# Designing a nanobody against bS6, one substitution at a time

The target is small ribosomal subunit protein bS6 from Candidatus Glassbacteria.

Target sequence: MKKYEIVLLLDPTIGDSDIEAAFESVLEILRGQGTEIIQSETLDWGKRKLAYPVKKKETAYYRIFRFNAKTQVIGEIERRLRIDERVLRSMIVLYDPDAEKPIKPAEAKE

Starting nanobody (VHH), numbered sequentially along the chain: DVQLQESGGGLVQAGGSLRLSCAASGSIDNFIKVGWWRQAPGKEREFVARILLNTETRLADSVKGRFTISIDSAENTLALQMNRLKPEDTAVYYCFAAFFDQYWGQGTQVTVSS

Backbone model:
């Protein structure tokens, strides 16, 4: 088990009334792979402007989740998130609270 | 594209203070992570401080209590306040910002004399 951090950007067209259910549905993808979500470390940034457009959207709903998982499941989580229409973008990185590293782009994603 | 420009470096005596600034071509508030890294001659680039999203901050142990990182939204700049500087703080300081791509400034030299 290792600790990971995921940045999730969900489609801004989901809307404020539906966004909580949308995030919960996406989290079930993580739970379905046996992850342990660390709820106390969740960062909710709300609907925010993007640094640059993603899939022609200029805003998104932002959340960061931290979770424990076996390294072997990370690829399947990434695959499932990539095909989820609610997810504009996601990025999973290994989280090490004792060492800080730059965010690394996902090399297999183009 | 996103461009980052550092300023505020220079020569200072040990015990002194400097304030570094980093200007961004886009809104600094719209990045996932913003921060400062440094590189001394002959060493690898090392972490100094960062702000993740909203207000979660982290500083390297070697600078805790001496350095403060902040965002000035009105100036659209990332700042690093460096107090009680030591010769060991001598390095090129790089501004860093990340959304999903990573962006680095060109660096600003900080030299702390004995």

Every structure and every outcome described here was computed, not measured at the bench.

## Round 1: K33L

K33L, in CDR1 of the binder, was predicted to impair binding, so the starting design remained the template. K33 had formed a salt bridge with the target's E100, hydrogen-bonded to the backbone of K101 and packed against I103. The model gave no reliable placement for L33. Leucine carries no charge, so it could not have kept the bond to E100, which may account for the loss.

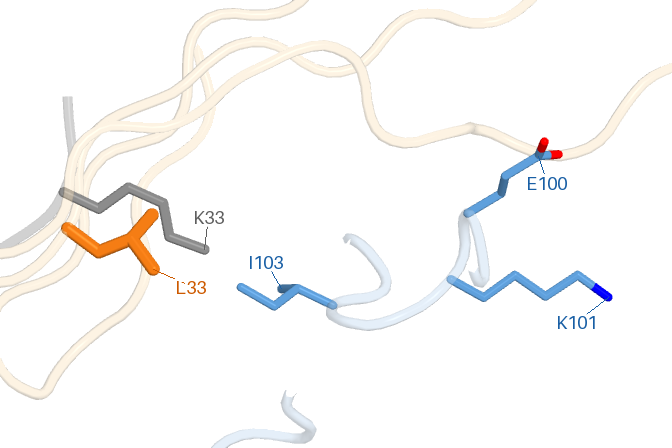
K33L in close-up, with the old side chain in gray, the new one in orange and the target's E100, K101 and I103 in blue. Here and below, any dashes link polar atoms that lie close in one sampled model; only those that persist from model to model count as bonds in the text.

## Round 2: L53F/N54F/F99Y

This round joined two CDR2 substitutions, L53F and N54F, to one in CDR3, F99Y. Together they scored far below the template in silico, and none was kept. L53 had sat on the target's W45, Y62 and I64, while N54 only grazed W45. F99 had the widest reach, covering L9, L50, A51, Y52, V54 and Y62. The new side chains could not be placed with confidence, and with three changes at once the fault cannot be assigned to any one of them.

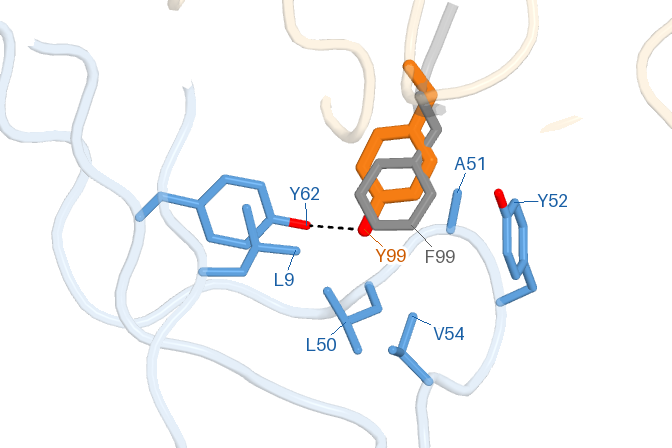
F99Y in close-up, with the target's L9, L50, A51, Y52, V54 and Y62.

## Round 3: F100Q

F100Q, in CDR3, underperformed the template by a wide margin in silico and was dropped. F100 had packed against the target's L9, R89 and M91. No trustworthy position emerged for Q100. A likely reason is polarity: glutamine's amide is a poor stand-in for an aromatic ring beside L9 and M91.

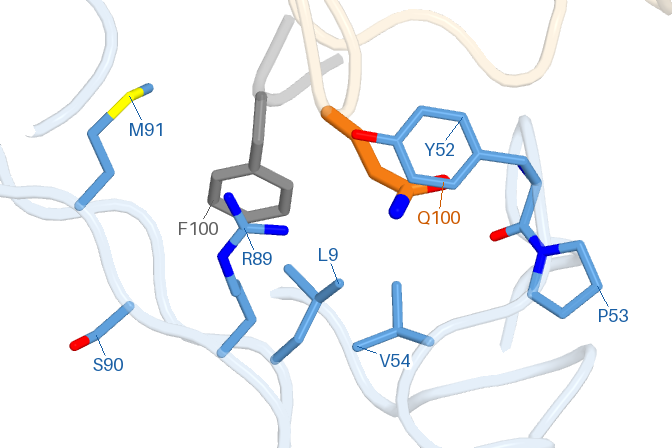
F100Q laid onto the earlier design's pose, near the target's L9, Y52, P53, V54, R89, S90 and M91.

## Round 4: F99V

Substituting valine for F99 in CDR3 was predicted to impair binding, and the template kept its phenylalanine. That ring had touched six target residues: L9, L50, A51, Y52, V54 and Y62. The contacts of V99 could not be read from the model. Valine is also apolar but much smaller, so it probably covers less of this broad surface.

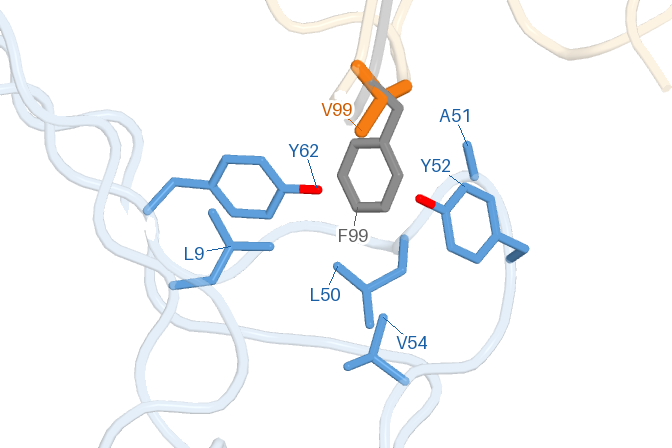
F99V in close-up, with the target's L9, L50, A51, Y52, V54 and Y62.

## Round 5: D29N/E56W/F96D

Here D29N in CDR1, E56W in CDR2 and F96D in CDR3 were tried together. The combination scored below the template in silico, and all three were discarded. D29 had made only slight contact with the target's W45 and R48. E56 had formed a salt bridge with R66, and F96 had packed against P102. Tryptophan cannot replace a charge pair, and aspartate is a poor match for an apolar proline contact. Either could have hurt, but the model left the new side chains unresolved and the round does not separate them.

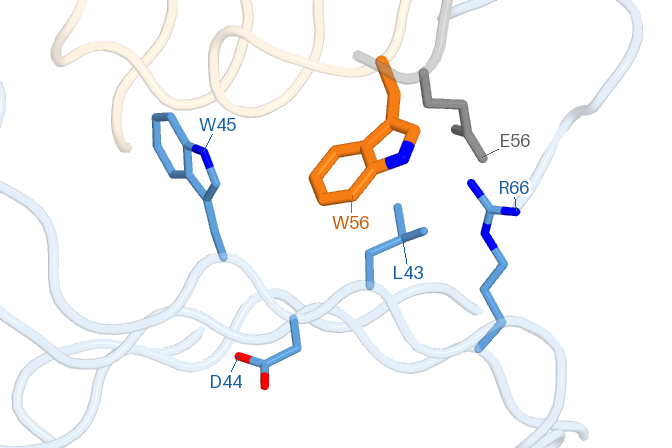
E56W in close-up, with the target's L43, D44, W45 and R66.

## Round 6: Y103D

Y103D, near the end of CDR3, came out level with the template in the predictions. With no gain to keep, Y103 stayed. The tyrosine had made only marginal contact with the target's Y52, and D103 held no lasting contact at all. Elsewhere, the binder's F96 lost its packing on P102. The small change in outcome fits a position that had little contact to lose.

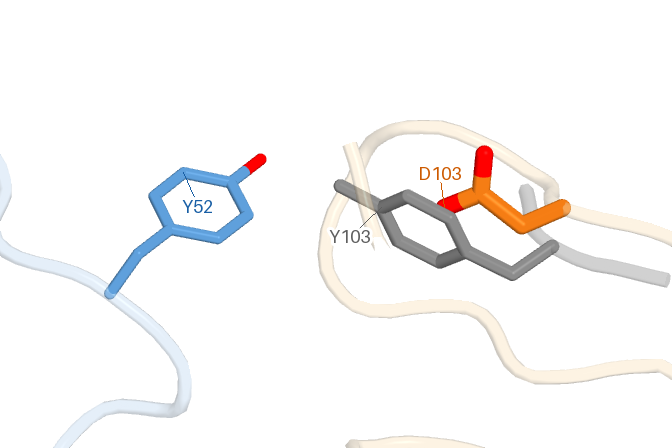
Y103D in close-up, with the target's Y52.

## Round 7: F99L

F99L returned to the CDR3 phenylalanine that spans the target's L9, L50, A51, Y52, V54 and Y62. It underperformed in silico, so F99 was retained. The model did not settle on a clear location for L99. Leucine is larger than valine but still lacks an aromatic ring. Taken with F99V, this suggests that apolar character alone is not enough here, and that the size or aromaticity of phenylalanine matters.

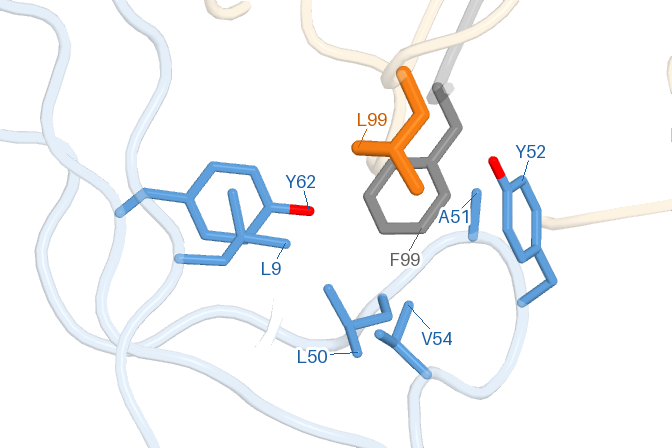
F99L in close-up, with the target's L9, L50, A51, Y52, V54 and Y62.

## Round 8: F100R

F100R, in CDR3, was predicted to impair binding severely, and the template was unchanged. The phenylalanine had rested on the target's L9, R89 and M91. R100 found no dependable position in the model. Arginine puts a polar, positively charged group where the surroundings include two apolar side chains and another arginine, R89, which is a plausible reason for the drop.

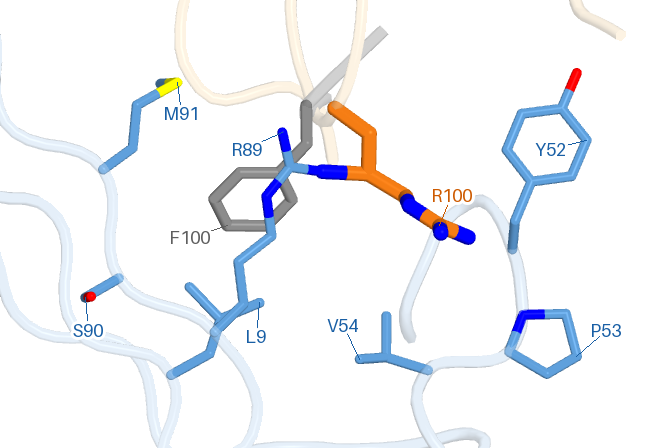
F100R in close-up, with the target's L9, Y52, P53, V54, R89, S90 and M91.

## Round 9: F100Y

F100Y kept the aromatic ring at this CDR3 position and added a hydroxyl. Even so, it scored far below the template in silico and was not adopted. F100's contacts with the target's L9, R89 and M91 had no readable replacement, since Y100 was not placed with confidence. Glutamine, arginine and tyrosine all bring a polar group to this position, and all fared very poorly, so the site appears to disfavor added polarity.

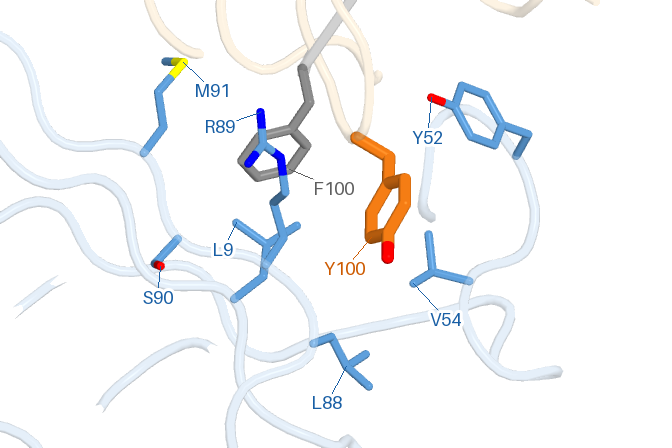
F100Y in close-up, with the target's L9, Y52, V54, L88, R89, S90 and M91.

## Round 10: R50H/N54L/R58K

These three CDR2 substitutions, R50H, N54L and R58K, were predicted to impair binding strongly as a set, and none entered the template. R50 and R58 had both formed salt bridges with the target's E100. R58 also hydrogen-bonded to the backbone of P97, while R50 lay close to the like-charged R66. N54 had made only slight contact with W45. The predicted pose was too uncertain to show what replaced these contacts. Weakening the arginine pairing with E100 may have contributed, but the three effects cannot be separated.

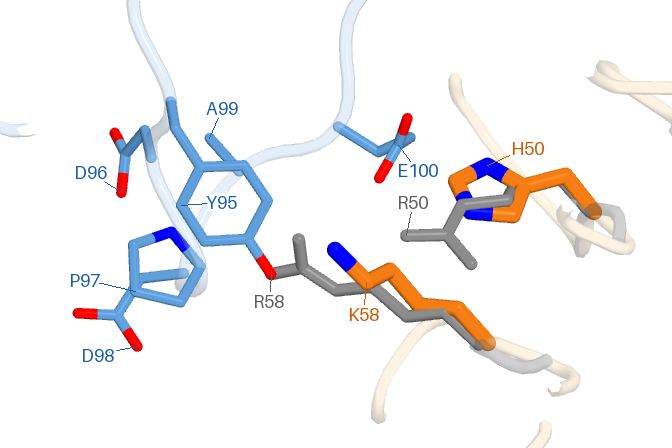
R50H and R58K laid onto the earlier design's pose, near the target's Y95, D96, P97, D98, A99 and E100.

## Round 11: K33T

K33T, in CDR1, underperformed the template in silico, and the lysine was kept. K33 had paired with the target's E100, hydrogen-bonded to the backbone of K101 and packed on I103. T33 held no steady contact with the target, although the binder's F100 gained packing on S90. Threonine is short and uncharged, so the lost charge pair is a reasonable explanation in this template.

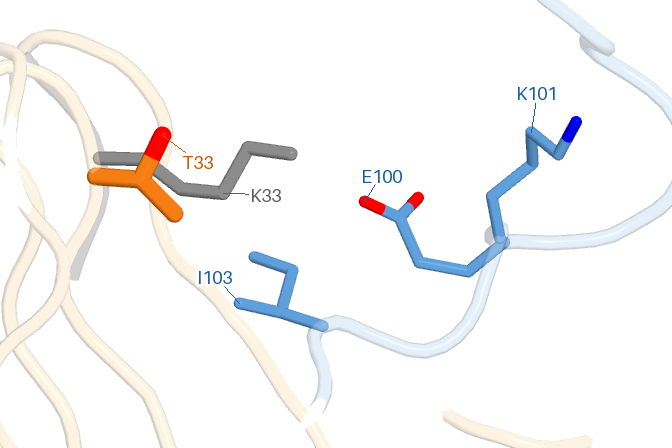
K33T in close-up, with the target's E100, K101 and I103.

## Round 12: L52R/A98F/Y103N

This round combined L52R in CDR2 with A98F and Y103N in CDR3. The set outperformed the template in silico, and all three substitutions were carried forward.

L52 had packed on the target's I64. R52 instead formed a salt bridge with E5, despite sitting near the like-charged R66. At position 98, alanine's contact with I103 gave way to phenylalanine packing on M91. N103 made no steady contact, replacing a tyrosine that had scarcely reached Y52.

The binder also gained hydrogen bonds from the backbone of D29 to R48, from the side chain of N30 to the backbone of K49, and from the backbone of F99 to Y52. In exchange, K33 lost its contacts with K101 and I103, and F96 lost P102. A positive charge suits E5 and an apolar ring suits M91, but the round does not show which change drove the gain.

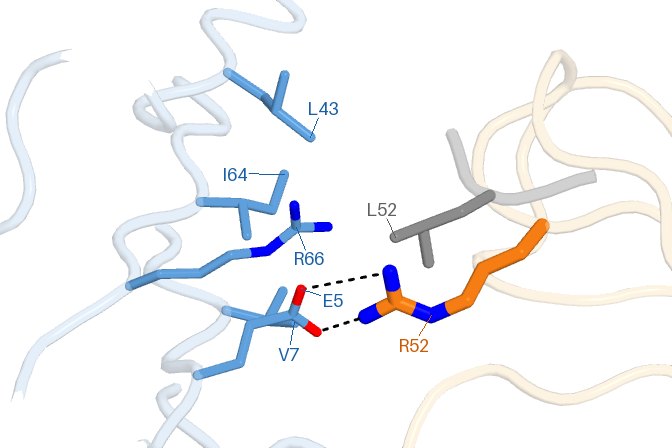
L52R in close-up, with the target's E5, V7, L43, I64 and R66.

## Round 13: N54D/R58K/D101E

N54D and R58K in CDR2 were joined by D101E in CDR3. Together they scored below the new template in silico and were rejected. D54 still packed on the target's W45, as N54 had. E101 kept the hydrogen bond to Y52 and added a salt bridge with R89, and the binder's F100 gained packing on V7.

The losses were elsewhere. R58 had packed on D98 and formed a salt bridge with it, whereas K58 only brushed A99 and E100. E56 also lost its salt bridge with R66. Those missing charge pairs may have outweighed the gains, though no single substitution can be blamed.

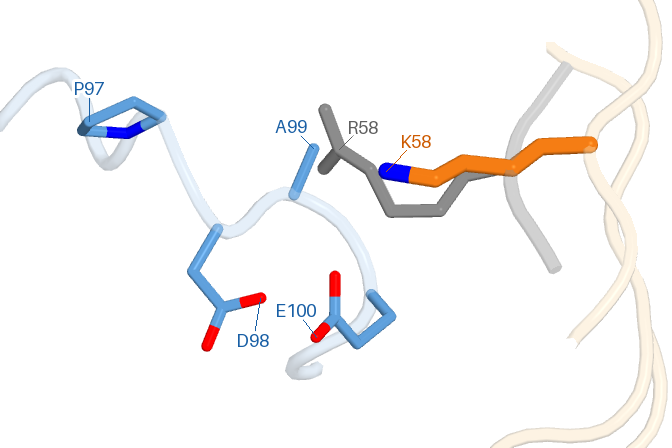
R58K in close-up, with the target's P97, D98, A99 and E100.

## Round 14: R50V/L53I/N54R

Another CDR2 trio, R50V, L53I and N54R, was predicted to impair binding, so the template stood. R50 had formed a salt bridge with the target's E100; V50 still packed there but could not pair with its charge. I53 kept W45 and I64 and added L43. R54 stayed on W45 but came close to R48, another positive charge. I32 also gained packing on V7. The lost salt bridge and the new like-charge approach are both plausible causes, and the round cannot tell them apart.

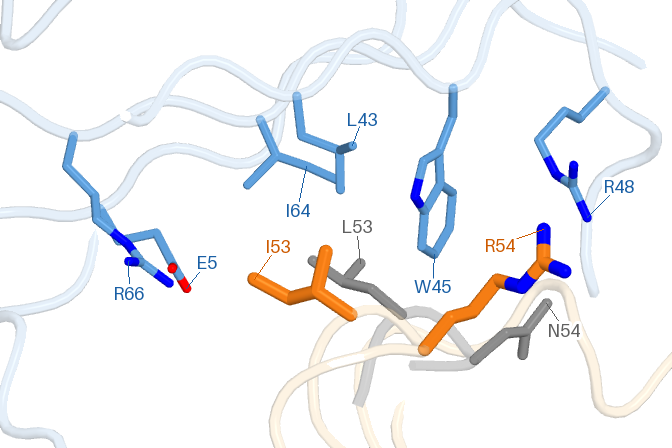
L53I and N54R in close-up, with the target's E5, L43, W45, R48, I64 and R66.

## Round 15: N54F

N54F, tested alone in CDR2, was predicted to improve binding and joined the template. N54 had packed only on the target's W45, while F54 reached W45, R48 and Y62. A larger, aromatic side chain probably suits this partly aromatic patch better than asparagine's polar one.

The binder's S27 gained a backbone-to-backbone hydrogen bond and packing with A51, and N30 gained packing on L50. Some contacts went the other way: N30 lost its hydrogen bond to the backbone of K49, L53 lost W45, and D101 lost its packing on Y52.

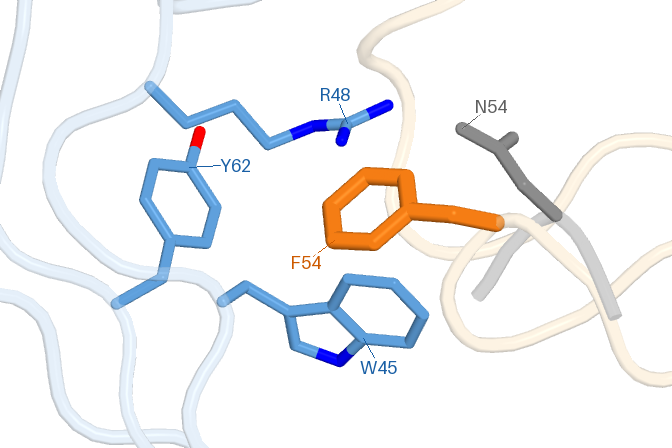
N54F in close-up, with the target's W45, R48 and Y62.

## Round 16: K33E

K33E reversed the charge at this CDR1 position. It underperformed the template in silico and was not kept. K33 had again been paired with the target's E100, bonded to the backbone of K101 and packed on I103. E33 kept I103, adding a hydrogen bond to its backbone, but its negative charge is poorly suited to a site beside E100.

Other parts of the binder gained hydrogen bonds to target backbone: N30 to K49, W37 to E100 and R50 to P97. Meanwhile, S27 lost A51 and R50 lost its packing on E100.

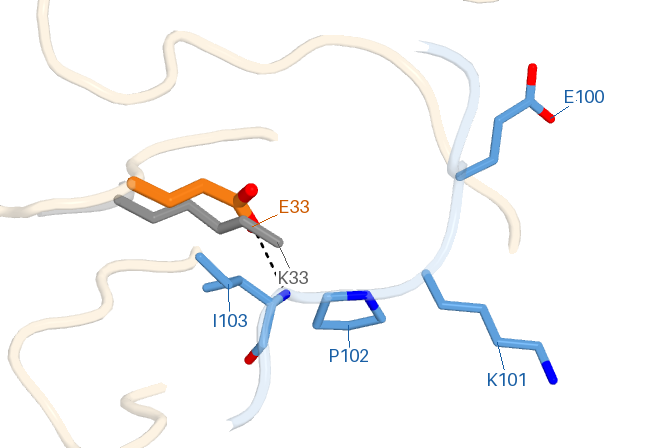
K33E in close-up, with the target's E100, K101, P102 and I103.

## Round 17: K33L

K33L was tried again, now in a template carrying R52, F54, F98 and N103. This time it was predicted to improve binding, and L33 was carried forward. The lysine's contacts with the target's E100, K101 and I103 disappeared, leaving L33 only lightly touching E100, K101 and P102.

R50 gave up its packing and salt bridge with E100 but gained hydrogen bonds to the backbones of P97 and A99. I32 gained packing on M91, while T55 lost W45. These contacts do not clearly explain the gain. Because the same substitution did worse in the starting design, its value seems to depend on the surrounding residues.

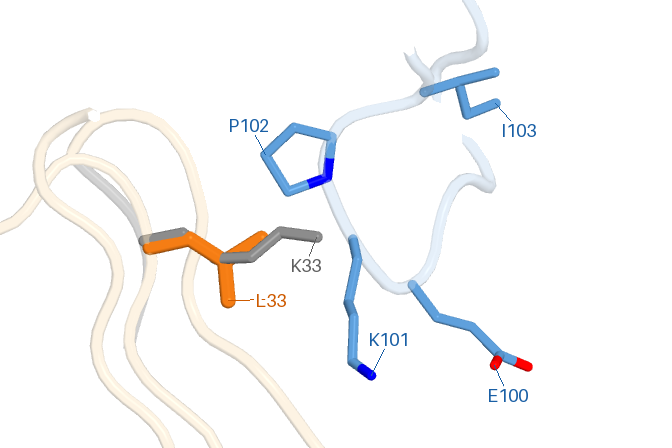
K33L in close-up, with the target's E100, K101, P102 and I103.

## The overall best design

The best design was the one produced by this K33L round. It combines K33L, L52R, N54F, A98F and Y103N, and it scored far above the starting nanobody in silico.

Final sequence: DVQLQESGGGLVQAGGSLRLSCAASGSIDNFILVGWWRQAPGKEREFVARIRLFTETRLADSVKGRFTISIDSAENTLALQMNRLKPEDTAVYYCFAFFFDQNWGQGTQVTVSS

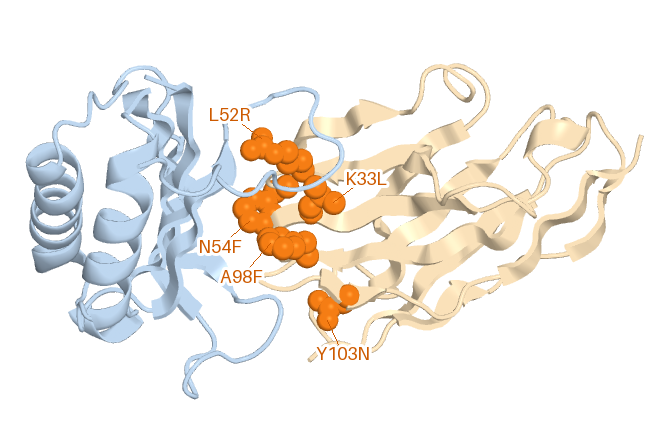
The whole final complex, with the target in pale blue, the binder in pale orange and the side chains that differ from the start as orange spheres.

## What this target wants from a binder

The predictions favor a phenylalanine pair in CDR3 at the center of the interface. F99 spans the target's L9, L50, A51, Y52 and Y62, and the smaller valine and leucine both did worse. F100 covers L9, R89, S90 and M91, and every polar replacement tried there did far worse. Keep both rings, and avoid shrinking the first or adding polarity to the second.

Position 54 in CDR2 favors an aromatic, apolar side chain against W45, R48 and Y62. Phenylalanine earned that on its own in the improved template. Position 52 appears to suit a positive charge facing E5, and position 98 an apolar ring near M91 and P102, but those two arrived together with Y103N, so their separate worth is unproven. Position 103 itself seems tolerant, with little direct contact to lose.

Arginines at 50 and 58 look worth keeping for their contacts around P97 to E100. The evidence is indirect, since their replacements were only tested in groups.

Position 33 calls for the most caution. Threonine and glutamate did worse, while leucine failed in the starting design and helped in the later one. The predictions favor leucine only in that later setting, a reminder to retest a rejected substitution once its neighbors have changed.